The target is a bacterial peroxiredoxin family protein.

Target sequence: MVDKKTIIVFSGDMDKVMASLIIANGAAAMGSEVTMFFTFWGLNTLRKAKKIKVKKDFMEKMFGWMMPRGTEKMGLSKMNYLGMGAAMMKSIMKKKNVSSLPDLLESAQMMGVKMIACTMSMDVMGIREEELIDGIELAGVASYLGEADEANVNLFI

Starting minibinder: SFSKEERLLAKALLRRAHKLAMKTKDKKRIRKIIKWMRRQKRKYREAPDVVALIDEQIRKLKKKL

A model of the two together, with the target as the first chain:
Amino acid sequence: MVDKKTIIVFSGDMDKVMASLIIANGAAAMGSEVTMFFTFWGLNTLRKAKKIKVKKDFMEKMFGWMMPRGTEKMGLSKMNYLGMGAAMMKSIMKKKNVSSLPDLLESAQMMGVKMIACTMSMDVMGIREEELIDGIELAGVASYLGEADEANVNLFI
Amino acid sequence: SFSKEERLLAKALLRRAHKLAMKTKDKKRIRKIIKWMRRQKRKYREAPDVVALIDEQIRKLKKKL
Repeated sequence: MVDKKTIIVFSGDMDKVMASLIIANGAAAMGSEVTMFFTFWGLNTLRKAKKIKVKKDFMEKMFGWMMPRGTEKMGLSKMNYLGMGAAMMKSIMKKKNVSSLPDLLESAQMMGVKMIACTMSMDVMGIREEELIDGIELAGVASYLGEADEANVNLFI
Repeated sequence: SFSKEERLLAKALLRRAHKLAMKTKDKKRIRKIIKWMRRQKRKYREAPDVVALIDEQIRKLKKKL
């Protein structure tokens, strides 16, 4: 029997997304099959860092401009101070050889962590498939729940 | 430098990635994992046990190309 864990990533804040990826990497390293389900603000984790020109209506363009693009642009949930807190934390992490958020994301993919982007949340937030990094499955809540039914740990972050 | 716990975790991550890479026939994915392992080798250059594991893993993966 394969030990399975799921993590819903709702938050788009650097510190919370980093915690979810640390848990995912740790669980995978311990031999678990891990599924991460990115929904709402968590979808920003999966956005490519580079702007991709896509056809969007006004509301979708507004969301894209207001939201961070990928793991390098995320702010902190606390003590962000207009981005200075996140910049300071990144500097401290680099000095202490702590894995960056992009490195954690890449490691999770190398270890076979399944990453699902919630299609309903993508529609609501105006995020298109071509804006996402490679290796992401598009699915809805039913697919997540199917994974969660087989899991012994299910987390919401 | 890296603690004992940090080195053990790094090796566990590398073994998991290696196991998955040995299962696939997709040579593009194998090359991507080797590239990632080379970056890990540079990161852990001061940990000889981790570097030795990476070197052996890359050698085995290259046989699949």

All structures and binding changes described here are predictions of a computational model, not experimental observations.

Problem. Binder R16, on helix 1, hydrogen-bonds to the backbone of target A28, S32 and M111, rests against M111 and forms a salt bridge with E33. What does R16->W do?

Solution. The replacement is expected to hurt badly, and the starting design remains the parent, the best design so far. The variant cannot be placed reliably on the target. A bulky, rigid indole probably fits poorly where the flexible arginine reaches its polar partners.

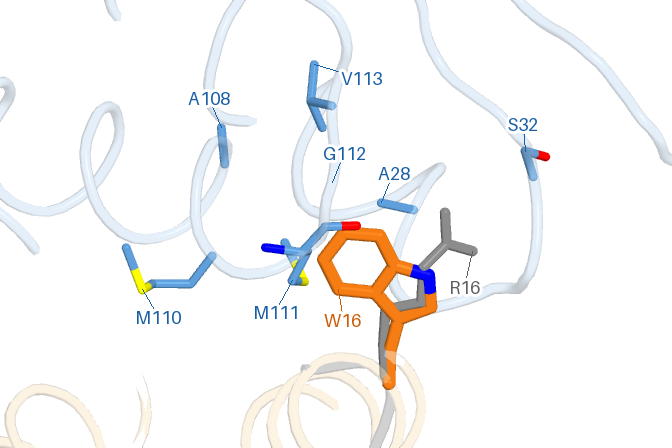
R16->W laid onto the parent's pose, with the old side chain gray, the new one orange and target residues, including A28, S32 and M111, blue. Dashes in these pictures mark polar contacts in a single prediction; the text counts only contacts that most of the models share.

Problem. On binder helix 2, K32 lies against target M110. How does K32->M fare?

Solution. Predicted binding is about the same, so the parent stays. Methionine only grazes M110, suggesting that this contact contributes little.

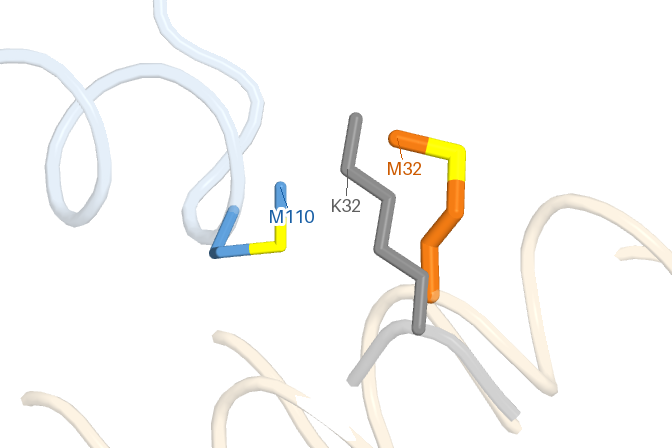
K32->M beside target M110.

Problem. L9, on binder helix 1, just brushes target A29. What follows from L9->Y?

Solution. The calculation favors it, and the variant becomes the parent. Tyrosine settles against target G26 and A29, while binder L13 loses its contact with A29. These small helix residues probably leave room for a broad ring to cover them.

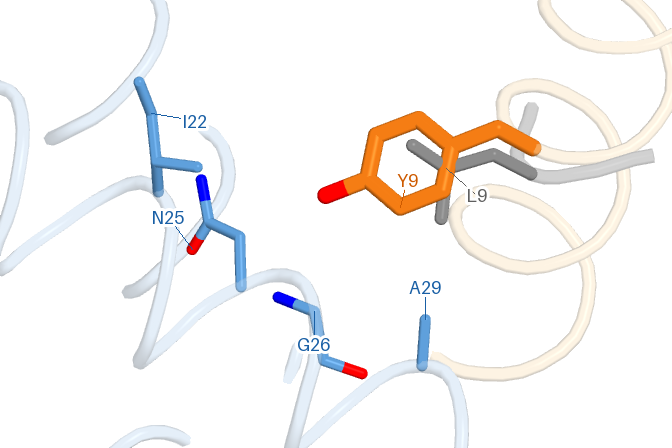
L9->Y with target I22, N25, G26 and A29.

Problem. Binder A12, on helix 1, also meets target A29. What is the effect of A12->I?

Solution. This variant is predicted to bind worse and is dropped. Isoleucine still touches A29, and binder L13 regains it, but binder Y9 leaves target G26 and binder R16 loses its salt bridge to target E33. The extra bulk may shift the helix.

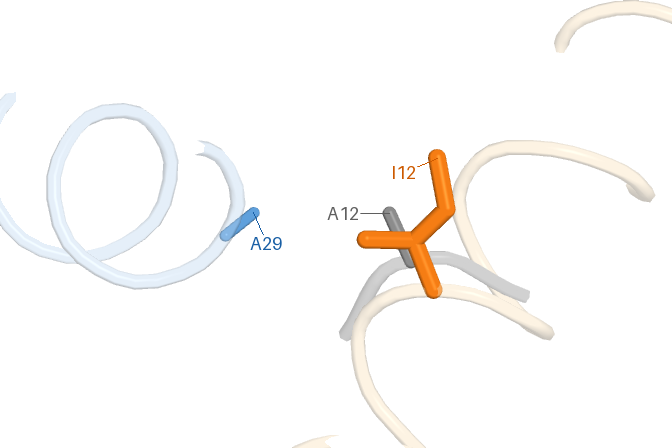
A12->I next to target A29.

Problem. R39, on binder helix 2, forms a salt bridge with target E106. How does R39->K compare?

Solution. The calculation finds little difference, and R39 is retained. Lysine makes the same bridge, so either positive side chain seems adequate.

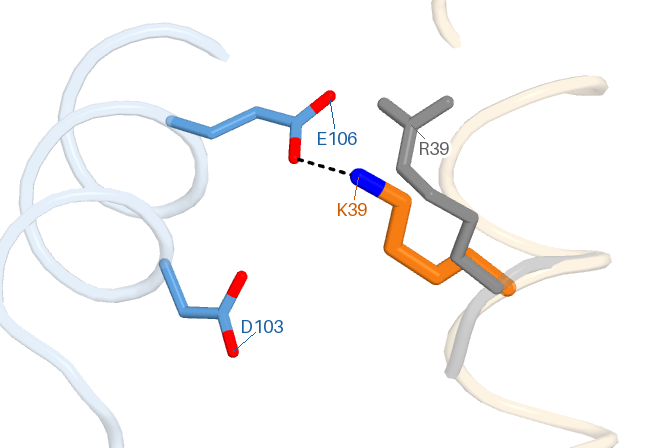
R39->K with target D103 and E106.

Problem. Binder W36, on helix 2, lies across E106, S107 and M110 of a target helix. What happens with W36->N?

Solution. It is strongly disfavored, leaving the parent unchanged. No dependable binding arrangement emerges. Small, polar asparagine presumably cannot cover the surface that the indole spans.

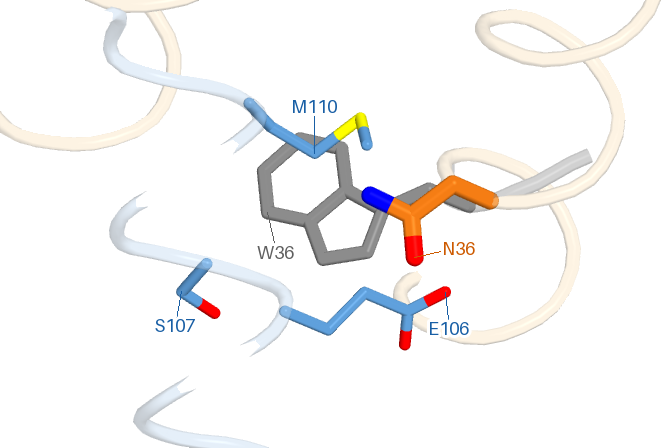
W36->N overlaid on the parent's pose, near target E106, S107 and M110.

Problem. This round tries W36->K, placing a long, charged side chain where the binder's ring meets target E106, S107 and M110. What is the result?

Solution. Much worse binding is predicted, so W36 stays. The model cannot settle on a complex. Lysine could in principle pair with E106, but its thin chain is probably a poor substitute for a flat ring.

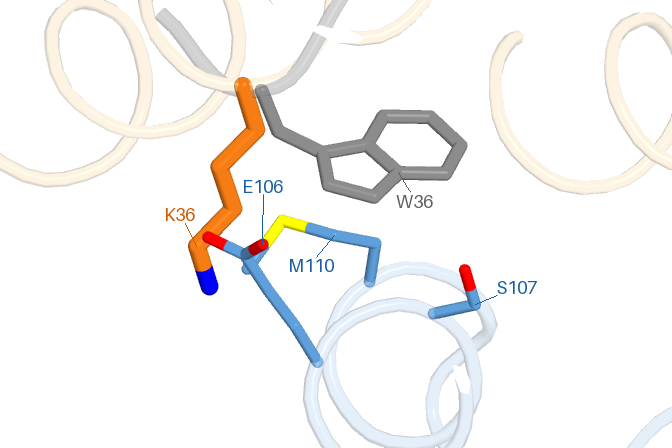
W36->K superimposed on the parent's pose, with target E106, S107 and M110.

Problem. Binder A12 touches target A29 with only a methyl group for a side chain. How does A12->Y do?

Solution. Tyrosine is expected to hurt and is not kept. It makes scant contact with A29, although binder L13 touches that residue again. Together with isoleucine, this suggests that position 12 suits a small residue.

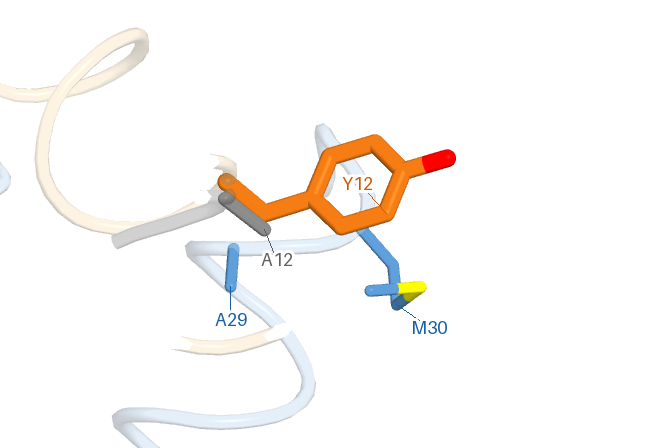
A12->Y near target A29 and M30.

Problem. I33, on binder helix 2, makes a nonpolar contact with target M110. What comes of I33->E?

Solution. The replacement is roughly neutral in the calculation, and the parent stands. Glutamate hardly reaches M110, but binder R29 gains a hydrogen bond to that residue's backbone, which may offset the loss.

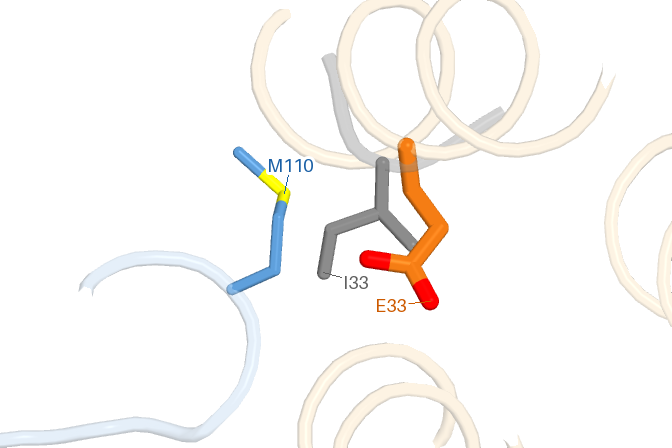
I33->E beside target M110.

Problem. Binder R16 bonds to the backbone of target A28, S32 and M111 and pairs with E33. What if R16->M makes it an uncharged, flexible chain?

Solution. The calculation heavily disfavors this, and R16 remains. The variant has no trustworthy placement on the target. A sizeable nonpolar side chain may sit poorly among polar groups that it cannot satisfy.

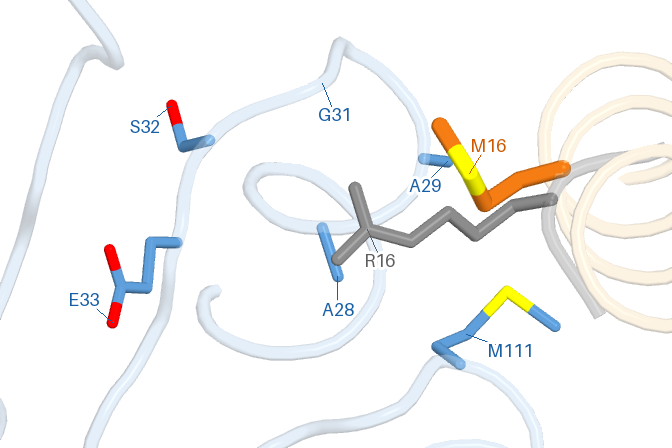
R16->M with target A28, S32, E33 and M111.

Problem. A17, on binder helix 1, sits against target M110. What does A17->Y bring?

Solution. It is predicted to bind far worse and is set aside. With no reliable complex to inspect, a plausible reading is that the ring cannot fit where alanine approaches the target helix.

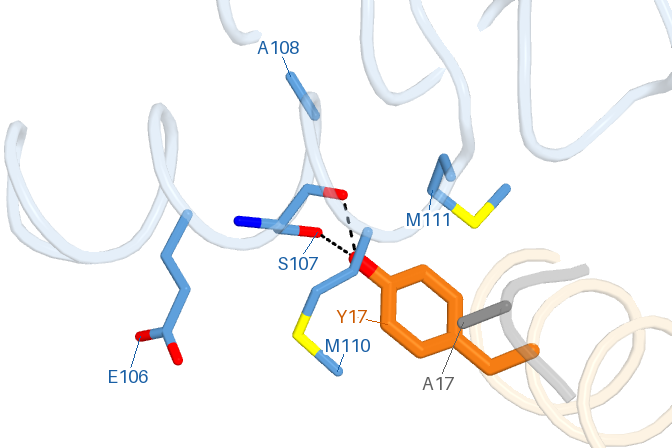
A17->Y among target S107, M110 and M111.

Problem. In the parent, L13 on binder helix 1 touches target M111. How does the more polar L13->Q fare?

Solution. Glutamine is expected to help greatly, and it joins Y9 in the new parent. It touches M111 just as leucine does, so the contacts do not explain the gain. An amide might be more comfortable near target N25, but that is conjecture.

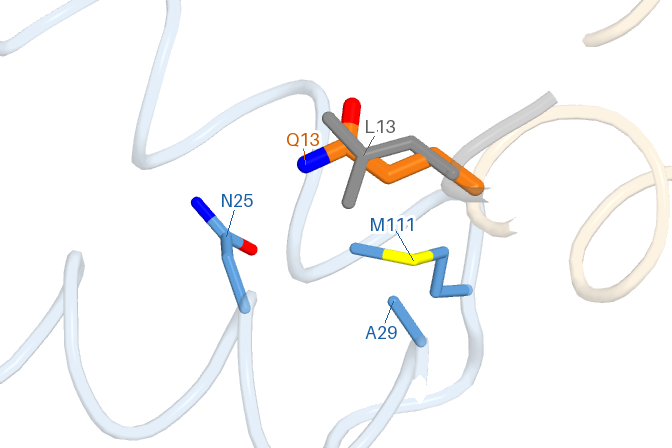
L13->Q with target N25, A29 and M111.

Problem. Binder I33 still leans on target M110. What is predicted for I33->K?

Solution. Binding is predicted to worsen, so I33 stays. Lysine keeps the contact and adds a hydrogen bond to the M110 backbone, while binder R29 loses its bond to the backbone of target Q109. Since glutamate is tolerated in the earlier parent, a positive charge here may be disturbing the nearby arginine.

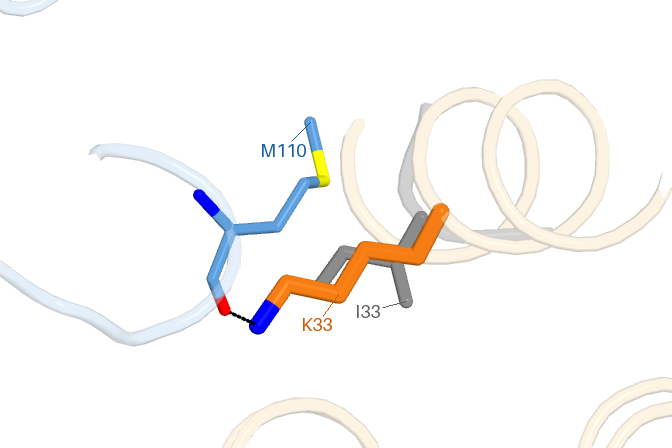
I33->K next to target M110.

Problem. W36->I keeps the binder hydrophobic where it meets target E106, S107 and M110. How does this round turn out?

Solution. The replacement is expected to hurt severely and is discarded. The model finds no convincing way to dock the variant. Hydrophobicity alone seems insufficient without the reach of the ring.

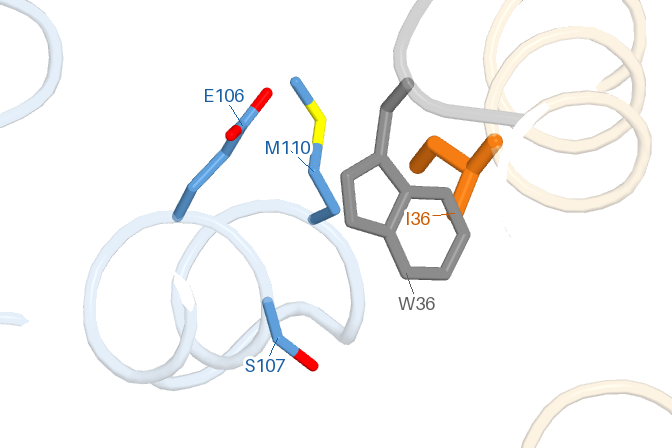
W36->I with target E106, S107 and M110.

Problem. Binder A17 contacts target M110. What happens when A17->M supplies a longer, flexible side chain?

Solution. This is sharply disfavored, and alanine stays. Methionine reaches target S107, M110 and M111. Binder Y9 now touches target I22 and bonds to its backbone, and binder Q13 bonds to target N25. However, Y9 leaves target A29, Q13 leaves target M111, and binder R16 loses its bond to the backbone of target A28. As with tyrosine, bulk probably displaces helix 1, and the new contacts do not appear to compensate.

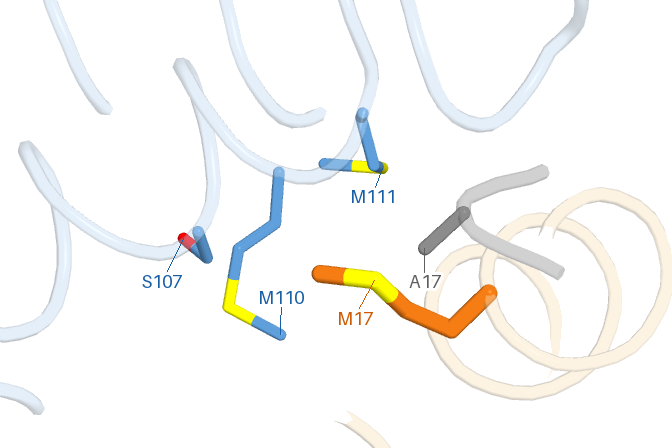
A17->M with target S107, M110 and M111.

Problem. With Q13 in the parent, binder R16 keeps its backbone bonds and its bridge to target E33, and lies against target A28 and M111. What does R16->M do in this setting?

Solution. It is predicted to bind worse, though less drastically than before, and is not adopted. Methionine retains only the M111 contact. Q13 may help the interface withstand losing the polar bonds.

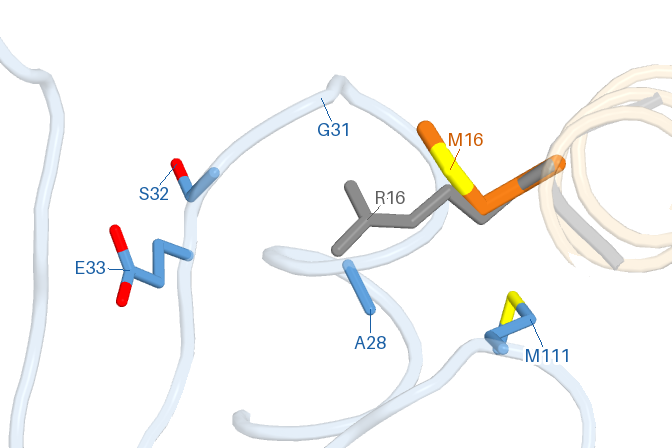
R16->M near target A28, G31, S32, E33 and M111.

Problem. R16->A removes most of the binder side chain that engages target A28, S32, E33 and M111. What is the outcome?

Solution. Little change in binding is expected, and the parent keeps R16. Alanine touches only M111, while binder L20 loses its contact with M111 and binder K43 its hydrogen bond to target S99. The contacts do not account for this tolerance. Perhaps a large side chain here must satisfy the polar groups it covers, whereas alanine leaves them open to water.

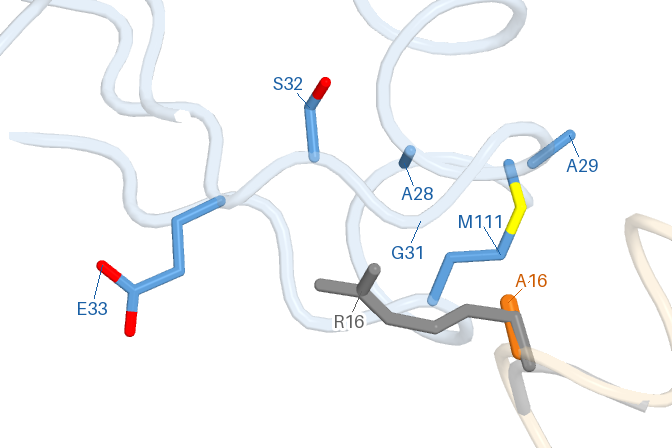
R16->A with target A28, S32, E33 and M111.

Problem. W36->R offers a flat, charged group in place of the binder's indole on target E106, S107 and M110. How does it compare?

Solution. The calculation disfavors it by a wide margin, so tryptophan remains. The variant's position on the target is uncertain. Like the other replacements here, arginine probably lacks the broad aromatic face that this patch suits.

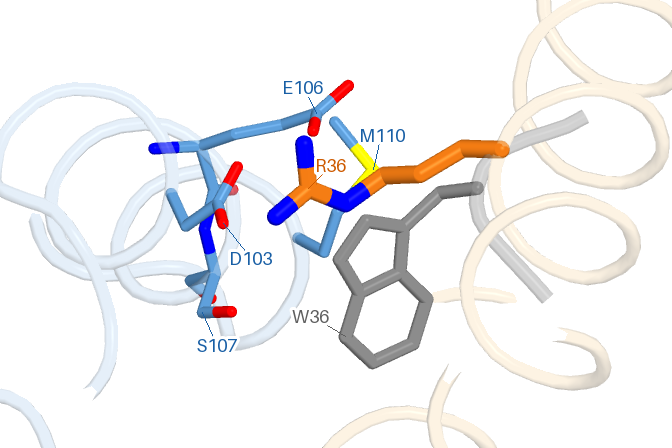
W36->R laid onto the parent's pose, with target D103, E106, S107 and M110.

Problem. L20, on binder helix 1, rests on target M111. What does L20->V do?

Solution. Valine is predicted to bind better and is carried forward. It touches both M111 and the adjoining target loop residue G112, although binder K32 leaves target M110 and binder K43 loses its bond to target S99. The shorter, branched side chain may fit more snugly at the end of the target helix.

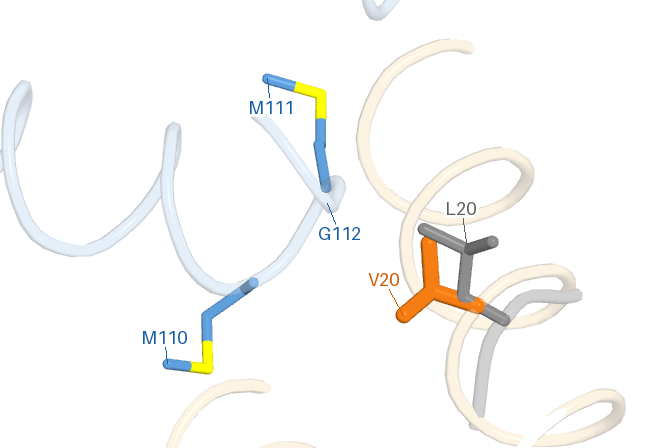
L20->V with target M110, M111 and G112.

The best design overall combines L9->Y, L13->Q and L20->V. It is predicted to bind far better than the start, with a confidently modelled interface.

Final sequence: SFSKEERLYAKAQLRRAHKVAMKTKDKKRIRKIIKWMRRQKRKYREAPDVVALIDEQIRKLKKKL

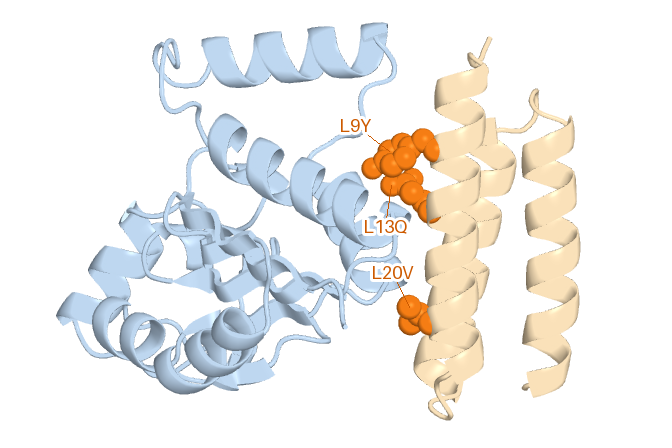
The final complex, with the target pale blue, the binder pale orange and the changed side chains Y9, Q13 and V20 as orange spheres.

The predictions favor a binder that covers two helical patches of the target, one around G26 and A29 and one from E106 to M111. On binder helix 1, they favor tyrosine at 9, which in the final model lies on target G26 and A29 and bonds to the G26 backbone. They also favor glutamine at 13 beside target M111 and a compact valine at 20 against target M111 and G112. Arginine at 16 supplies backbone hydrogen bonds and a bridge to target E33, though alanine does about as well with Q13 present.

On binder helix 2, tryptophan at 36 is strongly preferred to every alternative tried. Its neighbours are more forgiving: arginine or lysine at 39 pairs with target E106, position 32 accepts lysine or methionine, and position 33 accepts isoleucine or glutamate. The calculations argue against replacing W36, enlarging the alanine at 12 or especially at 17, putting a large nonpolar residue at 16, or placing lysine at 33.